# Variants of a minibinder against tRNA (cytidine(56)-2'-O)-methyltransferase

The target is tRNA (cytidine(56)-2'-O)-methyltransferase.

Target sequence: MQDEPPVWVLRLGHRPGRDERMSTHVGLTARALGADRVIFAGSADGPRETVTDITERFGGPFDVEVRESYRPLLGGWDGRIVHLTMYGLPIEDCAPAIRTAHRSEPLLVVVGAEKVAGEVYDAADWNVGVTNQPHSEVASLAVFLDRLFEGRELDREWEEADRTVIPQERGKRVVKSDEPSTGERTERSE

Starting binder sequence: GRRYTPEMLEVLAEAYPIFYAYRLEFRPYLERLEPEERARTRRELGALFRAVTAEFTYAPDVEALREAADRYARKYEEARRKLVALANR

Computed backbone of the complex, before any changes:
């Protein structure tokens, strides 16, 4: 979030051809819910392109990176590291401490991988269950980010948006940046 | 589950920036070290950082938090002096 310490999301273990949809959704969720950057560990060119295209069309700021290895990022991170894993302690037991640290420190939020090396657990300042049941990492990330930002992310303003969704009680409405908005004009959503 | 009192959160809000400032100060001195020595020193500092985090997250009350903050401030200051001396050899 702008004017707050950075929040980066790292998705471990991208498998080309198998994780395209999952990595894309992690990236889009990170963008939509207040994170500043997503890093995919693995050859995730497709997800990077998709999240980049969405950022160009619907605004940012938001950065997308692909890295071969997560290890230099974990070793060089100066802030705090939060690992989202079903084996971690319940989010209610540590969320207030995490929010308090984030007032002054950047956070690296780590998700993904079916087999997570012990070094990731050891590097994390918190290993957090969101939840302690099996479910997608996208759901874990979404709940964690909303608890971290306490709803502020849902009111975020977007910069350099080519398209802006105008919330409607009924139907859908999208306005393009190079056209005057009248509130009555409707474009085909994409 | 665990509950934080407002007083505990105030202690955390005061302490976290102090320990973060140490991490930022350590980085340039770590970069001066030879690779093997740097790796060993990072592991030692990492263990210290994680110990602080655990104490602050799971301390049973505000008094335990204050005691941990004081104890680890002294440990961080000692680590800082050793690191600066090592980097300036």
């Amino acid at each position: 979030m702008q004017d707050e310490p950075p929040v980066w999301v790292l998705r471990l273990g991208h498998r080309p051809g198998r994780d395209e949809r999952m990595s894309t959704h992690v990236g889009l969720t990170a963008r939509a819910l207040g994170a500043d950057r997503v890093i995919f560990a693995g050859s995730a060119d497709g997800p990077r392109e998709t999240v980049t295209d969405i950022t160009e069309r619907f605004g940012g700021p938001f950065d997308v990176e692909v890295r071969e290895s997560y290890r230099p990022l974990l070793g060089g991170w100066d802030g705090r590291i939060v690992h989202l894993t079903m084996y971690g302690l319940p989010i209610e037991d540590c969320a207030p401490a995490i929010r308090t640290a984030h007032r002054s420190e950047p956070l690296l939020v780590v998700v993904g991988a079916e087999k997570v090396a012990g070094e990731v657990y050891d590097a994390a300042d918190w290993n957090v269950g969101v939840t302690n049941q099996p479910h997608s990492e996208v759901a874990s990330l979404a709940v964690f980010l909303d608890r971290l930002f306490e709803g502020r992310e849902l009111d975020r303003e977007w910069e350099e948006a080519d398209r802006t969704v105008i919330p409607q009680e009924r139907g859908k409405r999208v306005v393009k940046s190079d056209e005057p908005s009248t509130g009555e004009r409707t474009e085909r959503s994409e | 589950g665990r509950r934080y009192t407002p007083e505990m959160l105030e202690v955390l809000a005061e302490a976290y920036p102090i320990f973060y400032a140490y991490r930022l100060e350590f980085r340039p001195y770590l970069e001066r070290l030879e690779p093997e020595e740097r790796a060993r020193t990072r592991r030692e500092l990492g263990a210290l950082f994680r110990a602080v985090t655990a104490e602050f997250t799971y301390a049973p009350d505000v008094e335990a938090l204050r005691e941990a903050a004081d104890r680890y401030a002294r440990k961080y200051e000692e680590a800082r002096r050793k690191l600066v001396a090592l980097a300036n050899r």

Every structure and binding verdict here comes from computational prediction, not measurement.

## L9Y and R23V

The starting design is the first incumbent, the best so far. L9Y and R23V alter its helix 1, where L9 rests on target P96 and R23 forms a salt bridge with target D125 and a hydrogen bond to the G79 backbone. Predicted binding after these swaps is far worse than the incumbent's. No reliable pose emerges, so added bulk and lost polar contacts both remain possible causes.

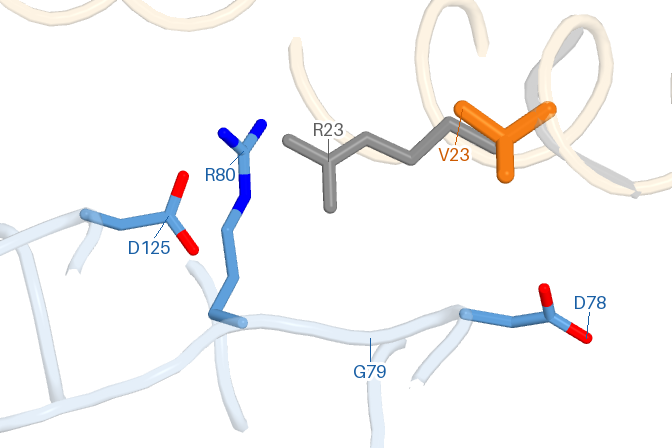
R23V is overlaid on the earlier pose near target D78, G79, R80 and D125, with the old side chain gray, the new one orange and target residues blue. These views use one predicted model apiece and draw its polar contacts as dashes; the text counts only contacts that most of the models share.

## V52S

V52S replaces a helix 2 valine that has no consistent target contact. Following the swap, the modelled complex shows severely impaired binding. The binder cannot be placed with confidence, leaving no contacts to explain the loss.

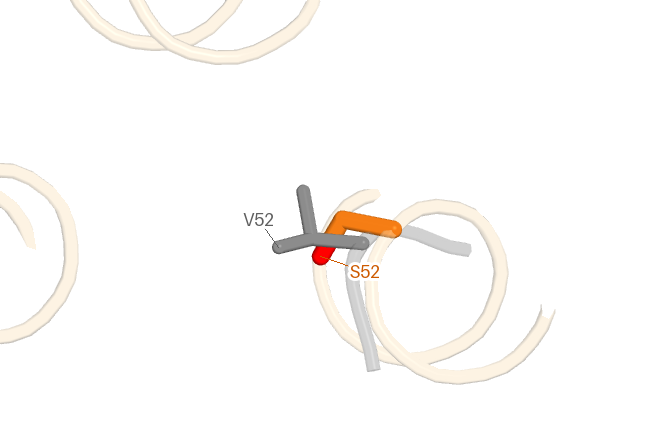
V52S is overlaid on the earlier pose, with no target residue near enough to draw.

## F49K and Y58F

F49K and Y58F alter helix 2, where F49 grazes target R80 and Y58 lies against target L89. The predicted verdict is strongly favorable, and this variant becomes the incumbent.

K49 forms a salt bridge with target D125 and hydrogen-bonds to the G79 backbone, while F58 holds no steady contact. Binder R23 releases G79 and pairs with target E105. Lysine plausibly suits the D125 carboxylate and the G79 carbonyl better than phenylalanine does, although the pair does not isolate its contribution.

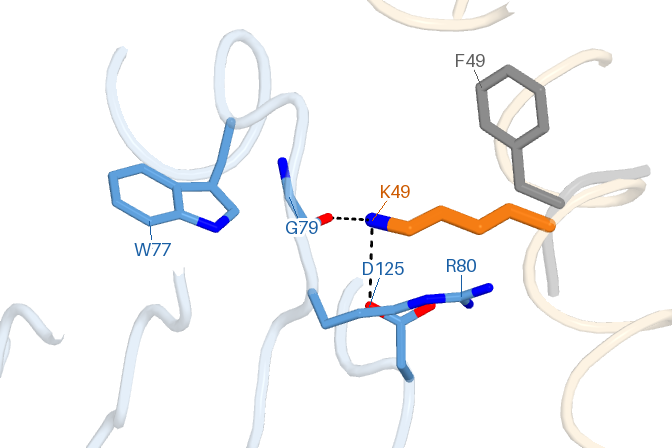
F49K is shown with target W77, G79, R80 and D125.

## Y20R and R50W

Y20R replaces a helix 1 ring covering target D78, G79, E105 and P106, and R50W replaces a helix 2 arginine lying against target D122. Applied to the incumbent, the swaps are predicted to disfavor binding heavily. R20 gains a salt bridge to D78 but gives up G79 and P106, and W50 only brushes target A124. The new charge pair may be poor compensation for the broad ring, though either swap could be responsible.

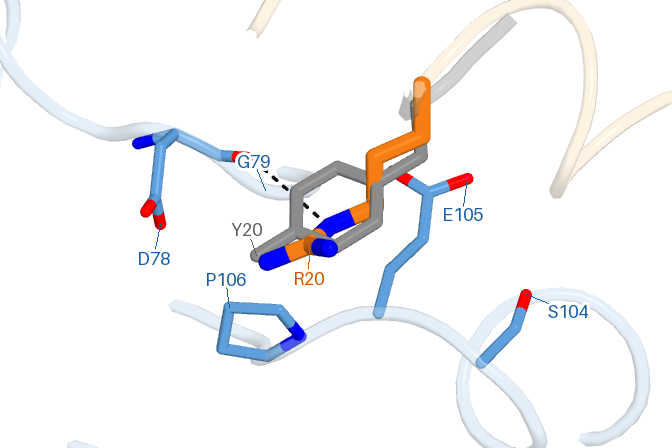
Y20R is shown with target D78, G79, S104, E105 and P106.

## Y16A and L24P

Y16A and L24P fall in helix 1, where Y16 sits against target R80, T100 and A101 and L24 meets target D78. The substitutions sharply reduce predicted affinity, and no dependable pose results. Alanine removes most of a packing surface and proline tends to disrupt helices, so both may contribute.

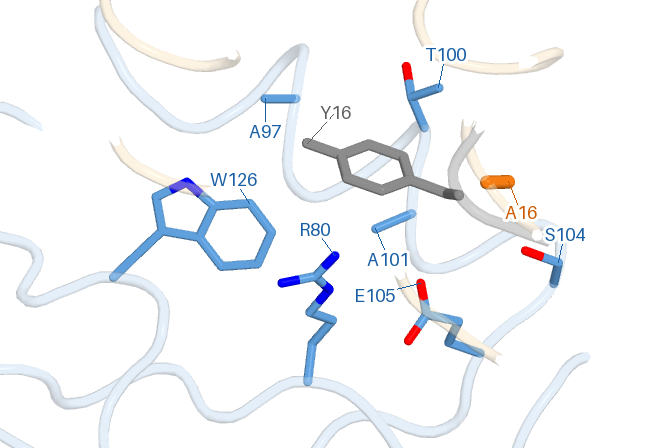
Y16A is overlaid on the earlier pose near target R80, A97, T100, A101, S104, E105 and W126.

## R23H and K49H

R23H and K49H replace two basic residues: R23 engages target E105 and the D78 backbone, and K49 engages target D125 and the G79 backbone. For this variant, computed binding strength shrinks greatly. H23 rests on D78 and H49 hydrogen-bonds to target R80, but both salt bridges disappear. Histidine, shorter and mostly uncharged, is probably a poor partner for these acids.

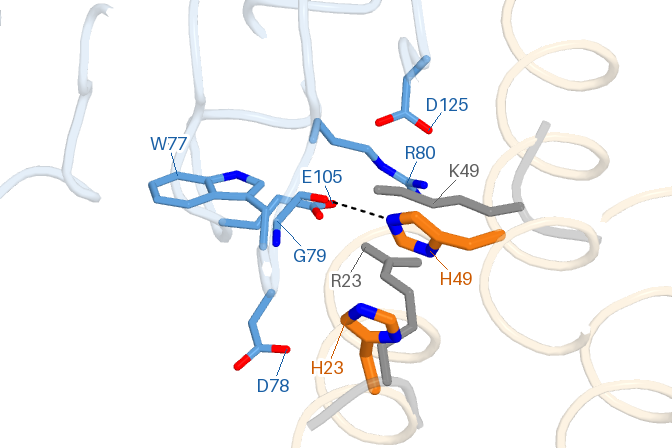
K49H and R23H are shown with target W77, D78, G79, R80, E105 and D125.

## L12F and A13R

L12F and A13R enlarge two neighbors in helix 1, where L12 lies on target A97 and T100 and A13 skims target T100 and R103. Predicted binding after the swaps is much worse than that of the incumbent. The variant has no trustworthy pose. Crowding against the target helix is a reasonable guess, but there are no contacts to confirm it.

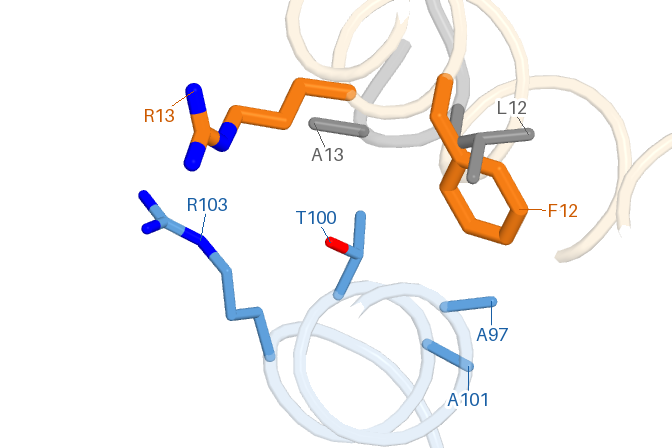
L12F and A13R are shown with target A97, T100, A101 and R103.

## F19Q

F19Q replaces a helix 1 phenylalanine with no stable partner on the target. Following the swap, the modelled complex shows essentially unchanged binding, and the incumbent stays. Q19 forms a hydrogen bond with target R80. Its amide suits arginine, but the gain may be offset by the cost of displacing water.

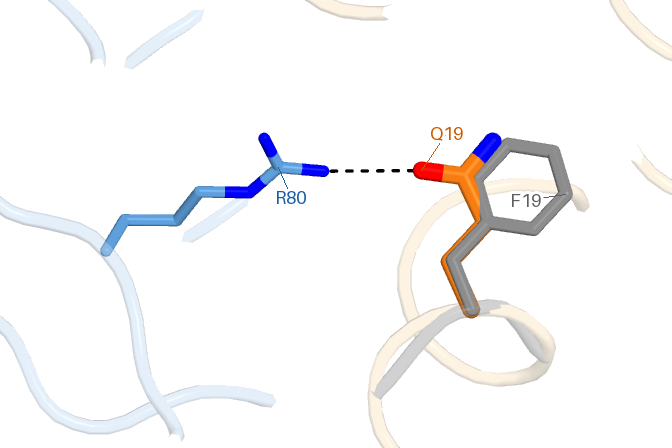
F19Q is shown with target R80.

## K49G

K49G removes the helix 2 side chain that pairs with target D125 and bonds to the G79 backbone. The predicted binding verdict is strongly unfavorable.

The binder shifts, leaving G49 in faint contact with target D3. Binder Y4, Y20 and L24 lose their packing on target P96, G79 and D78, respectively. This single swap isolates position 49 and suggests that the lysine helps hold the whole binder in place, although glycine may also loosen the helix.

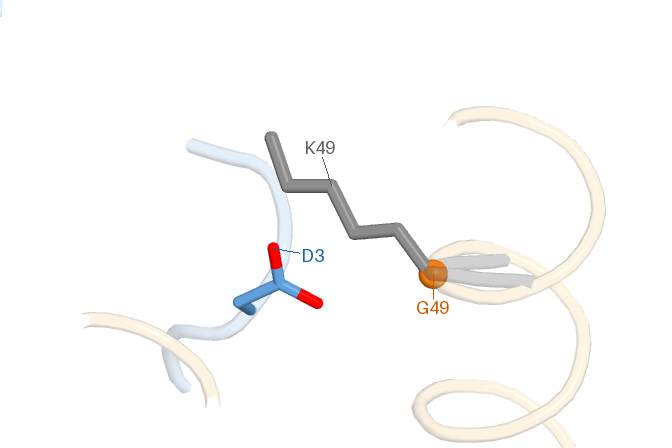
K49G is shown near target D3, with the old binder overlaid on the new pose.

## Y16F and P17I

Y16F takes the hydroxyl off the ring that meets target R80, T100 and A101, and P17I replaces the adjacent proline, which rests on target S104. Applied to the incumbent, the pair is predicted to be about neutral for binding, and it is not carried forward.

F16 keeps the tyrosine's partners and adds target W126, which also gains a hydrogen bond with binder T57. I17 only grazes S104. A small gain at one position may cancel a small loss at the other.

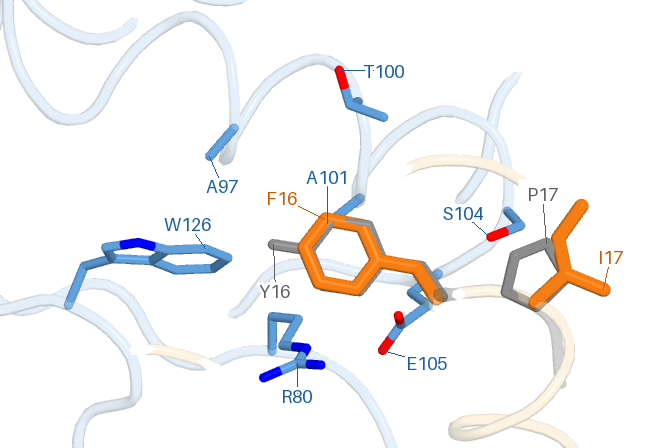
Y16F and P17I are shown with target R80, A97, T100, A101, S104, E105 and W126.

## Y4V and Y20S

Y4V replaces a loop tyrosine lying on target P96 and A97, and Y20S replaces the ring over target D78, G79, E105 and P106. The substitutions greatly reduce predicted affinity. V4 retains only P96 and S20 only E105, while binder R23 loses its bond to the D78 backbone. Smaller side chains probably leave too much of these patches uncovered, though the share of each swap is unknown.

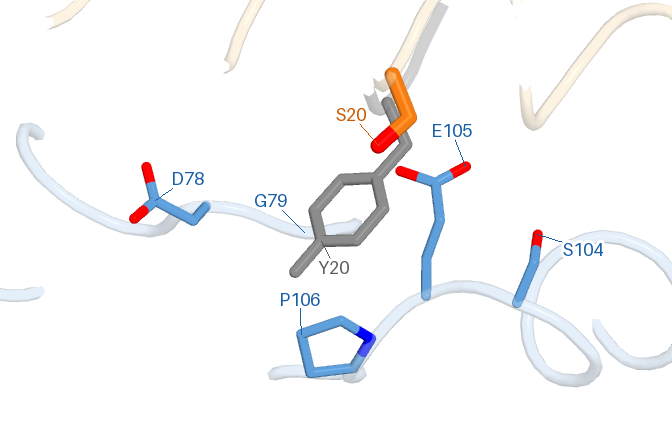
Y20S is shown with target D78, G79, S104, E105 and P106.

## R3W

R3W changes an arginine in the binder's opening loop that forms a salt bridge with target D93. For this variant, computed binding strength persists at about the same level, and the incumbent is retained. W3 finds no lasting partner. The salt bridge apparently contributes little, as is common for charge pairs near a flexible chain end.

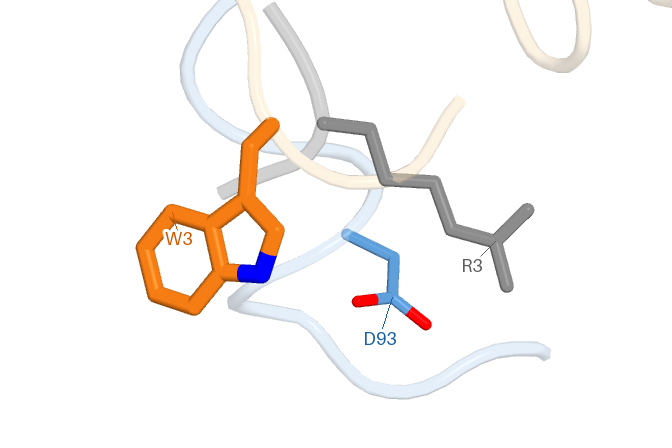
R3W is shown with target D93.

## Y16L and F58V

Y16L replaces the ring against target R80, T100 and A101, and F58V replaces a helix 2 residue with no regular target contact. Predicted binding after these swaps falls far below that of the incumbent.

L16 reaches only A101, and V58 still has no partner. The pose shifts, with binder Y4 leaving target P96 and binder Y20 leaving target D78 and G79. The contacts suggest that leucine cannot cover the surface a flat ring does at position 16, although an effect of F58V cannot be excluded.

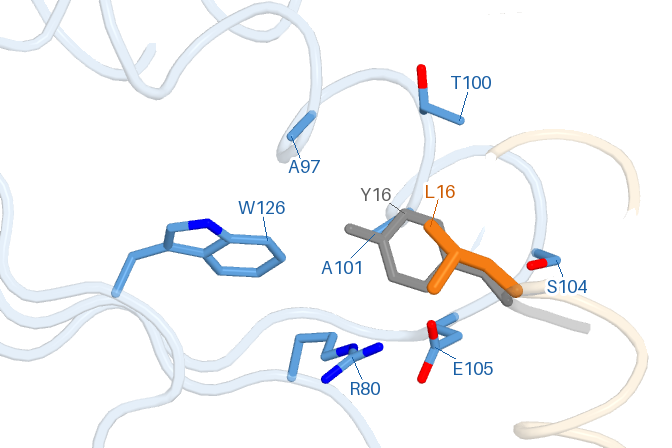
Y16L is shown with target R80, A97, T100, A101, S104, E105 and W126.

## Y16F and F19Q

Y16F and F19Q lie about a turn apart in helix 1, where Y16 meets target R80, T100 and A101 and F19 has no consistent contact. Following the swaps, the modelled complex shows improved binding, and this variant becomes the incumbent.

F16 adds target W126 to its partners, and Q19 hydrogen-bonds to R80. On helix 2, binder T57 regains its bond to W126 and F58 settles on target L89. Since F19Q alone and Y16F with P17I are both about neutral, the benefit may come from two small gains adding up around R80, or from Y16F once P17 is kept.

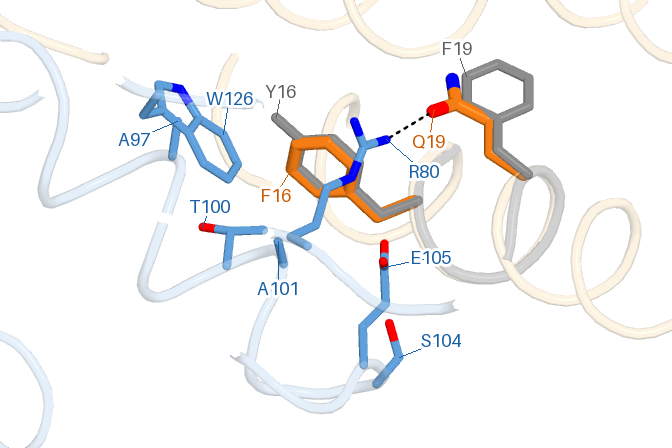
Y16F and F19Q are shown with target R80, A97, T100, A101, S104, E105 and W126.

## G1M and L9E

G1M changes the binder's first residue, which brushes target D93, and L9E changes the helix 1 leucine on target P96. Here the predicted verdict is heavily unfavorable. The binder adopts a different pose, in which E9 hydrogen-bonds to target S69 and pairs with target R71, while M1 has no stable contact. A carboxylate probably suits the nonpolar ring of P96 poorly, and the new polar contacts do not appear to make up for the original fit.

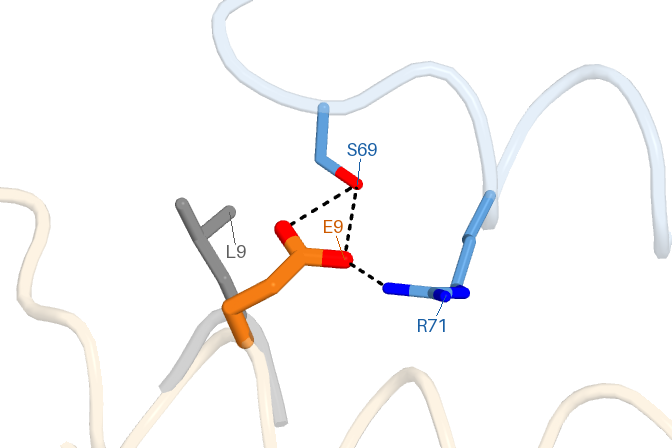
L9E is shown with target S69 and R71, with the old binder overlaid on the new pose.

## V52S on the current incumbent

V52S is now made in a design whose V52, in helix 2, lightly touches target R80. Applied to this incumbent, the swap is predicted to favor binding, and it is carried forward.

S52 likewise only grazes R80, and binder R50 gains packing on target A123. These contacts do little to explain the result. The same swap severely impairs predicted binding in the starting design, so its effect depends on the surrounding sequence. One possibility is that serine suits the polar Q19 and K49, whereas valine suits the phenylalanines they replace.

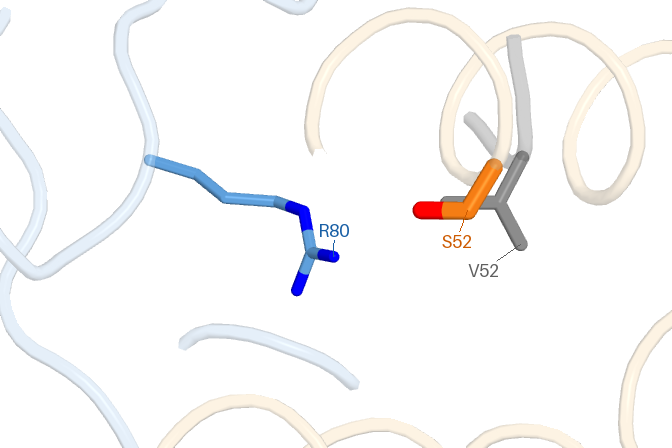
V52S is shown with target R80.

## R23K and R27Q

R23K and R27Q replace two helix 1 arginines. R23 pairs with target E105 and bonds to the D78 backbone, while R27 pairs with target D78 and bonds to the G76 backbone. The substitutions reduce predicted affinity.

Both new residues lie against D78, and Q27 hydrogen-bonds to it, but both salt bridges and the old backbone bonds are gone. Binder T53 also loses its bond to target D125. Lysine keeps the charge at position 23 without keeping the contacts, which suggests that arginine's reach and multiple hydrogen-bond donors matter here.

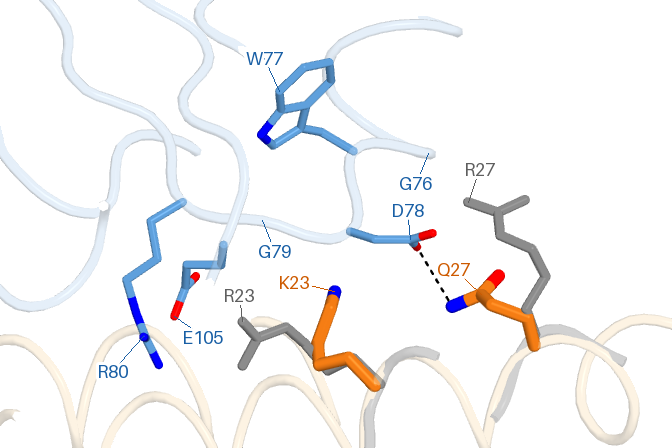
R23K and R27Q are shown with target G76, W77, D78, G79, R80 and E105.

## K49F and A69R

K49F restores the starting residue where the lysine engages target G79, R80 and D125, and A69R changes a helix 3 alanine with no steady target partner. For this variant, computed binding strength drops steeply. The binder docks differently, with F49 on target G76 and R69 still without a partner. A69R is not tested alone, but the result fits the glycine and histidine variants in pointing to a need for positive charge at position 49.

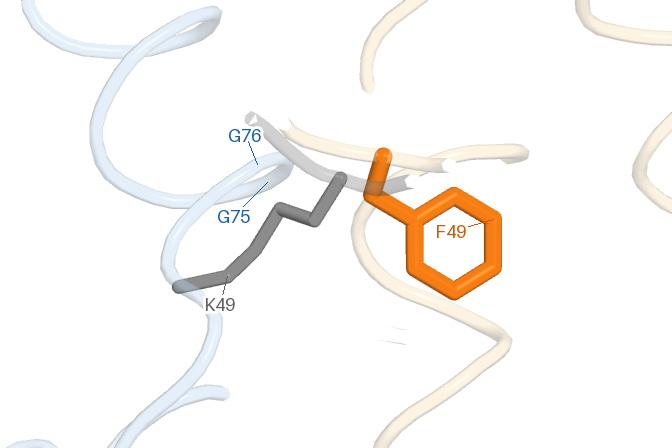
K49F is shown with target G75 and G76, with the old binder overlaid on the new pose.

## Y16F, F19Q, F49K, V52S and Y58F

The best design overall carries Y16F, F19Q, F49K, V52S and Y58F. Its predicted binding is far better than that of the starting design, and its interface is modelled with confidence.

Final binder sequence: GRRYTPEMLEVLAEAFPIQYAYRLEFRPYLERLEPEERARTRRELGALKRASTAEFTFAPDVEALREAADRYARKYEEARRKLVALANR

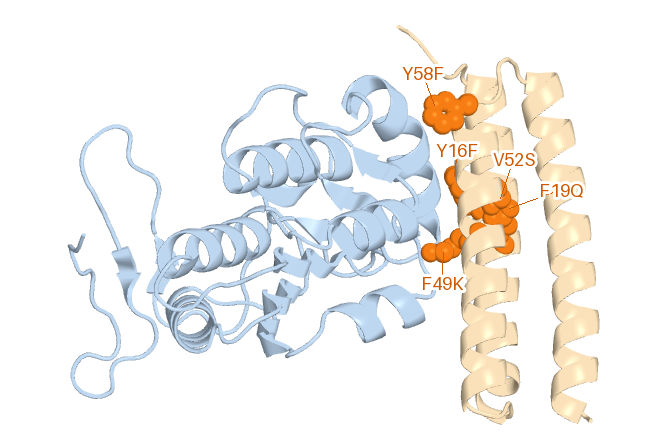
The whole final complex is shown with the target pale blue, the binder pale orange and the side chains that differ from the start as orange spheres.

## What the target wants from a binder

The predictions favor long, positively charged side chains that meet a target acid and a backbone carbonyl together. The clearest case is lysine at binder position 49, between target D125 and G79. Arginines at 23 and 27 play a similar part with target E105 and D78, although that evidence comes from paired swaps.

They also favor aromatic rings on helix 1: phenylalanine at 16 against target R80, T100, A101 and W126, and tyrosine at 20 across target D78, G79, E105 and P106. Binder Y4, L9 and L12 supply nonpolar packing along target P96, A97 and T100. Near target R80, neutral polar residues are favored in context, with glutamine at 19 alongside F16, and serine at 52 in the design that already has the other four swaps. Binder T53 and T57 add hydrogen bonds to target R80, D125 and W126, but are not varied.

The predictions argue against uncharged residues at 23 and 49, loss of the rings at 16 and 20, extra bulk at 9, 12 and 13, an acid at 9, and proline at 24. Apart from K49G, these cautions rest on variants with two swaps, so they do not assign the loss to any one residue.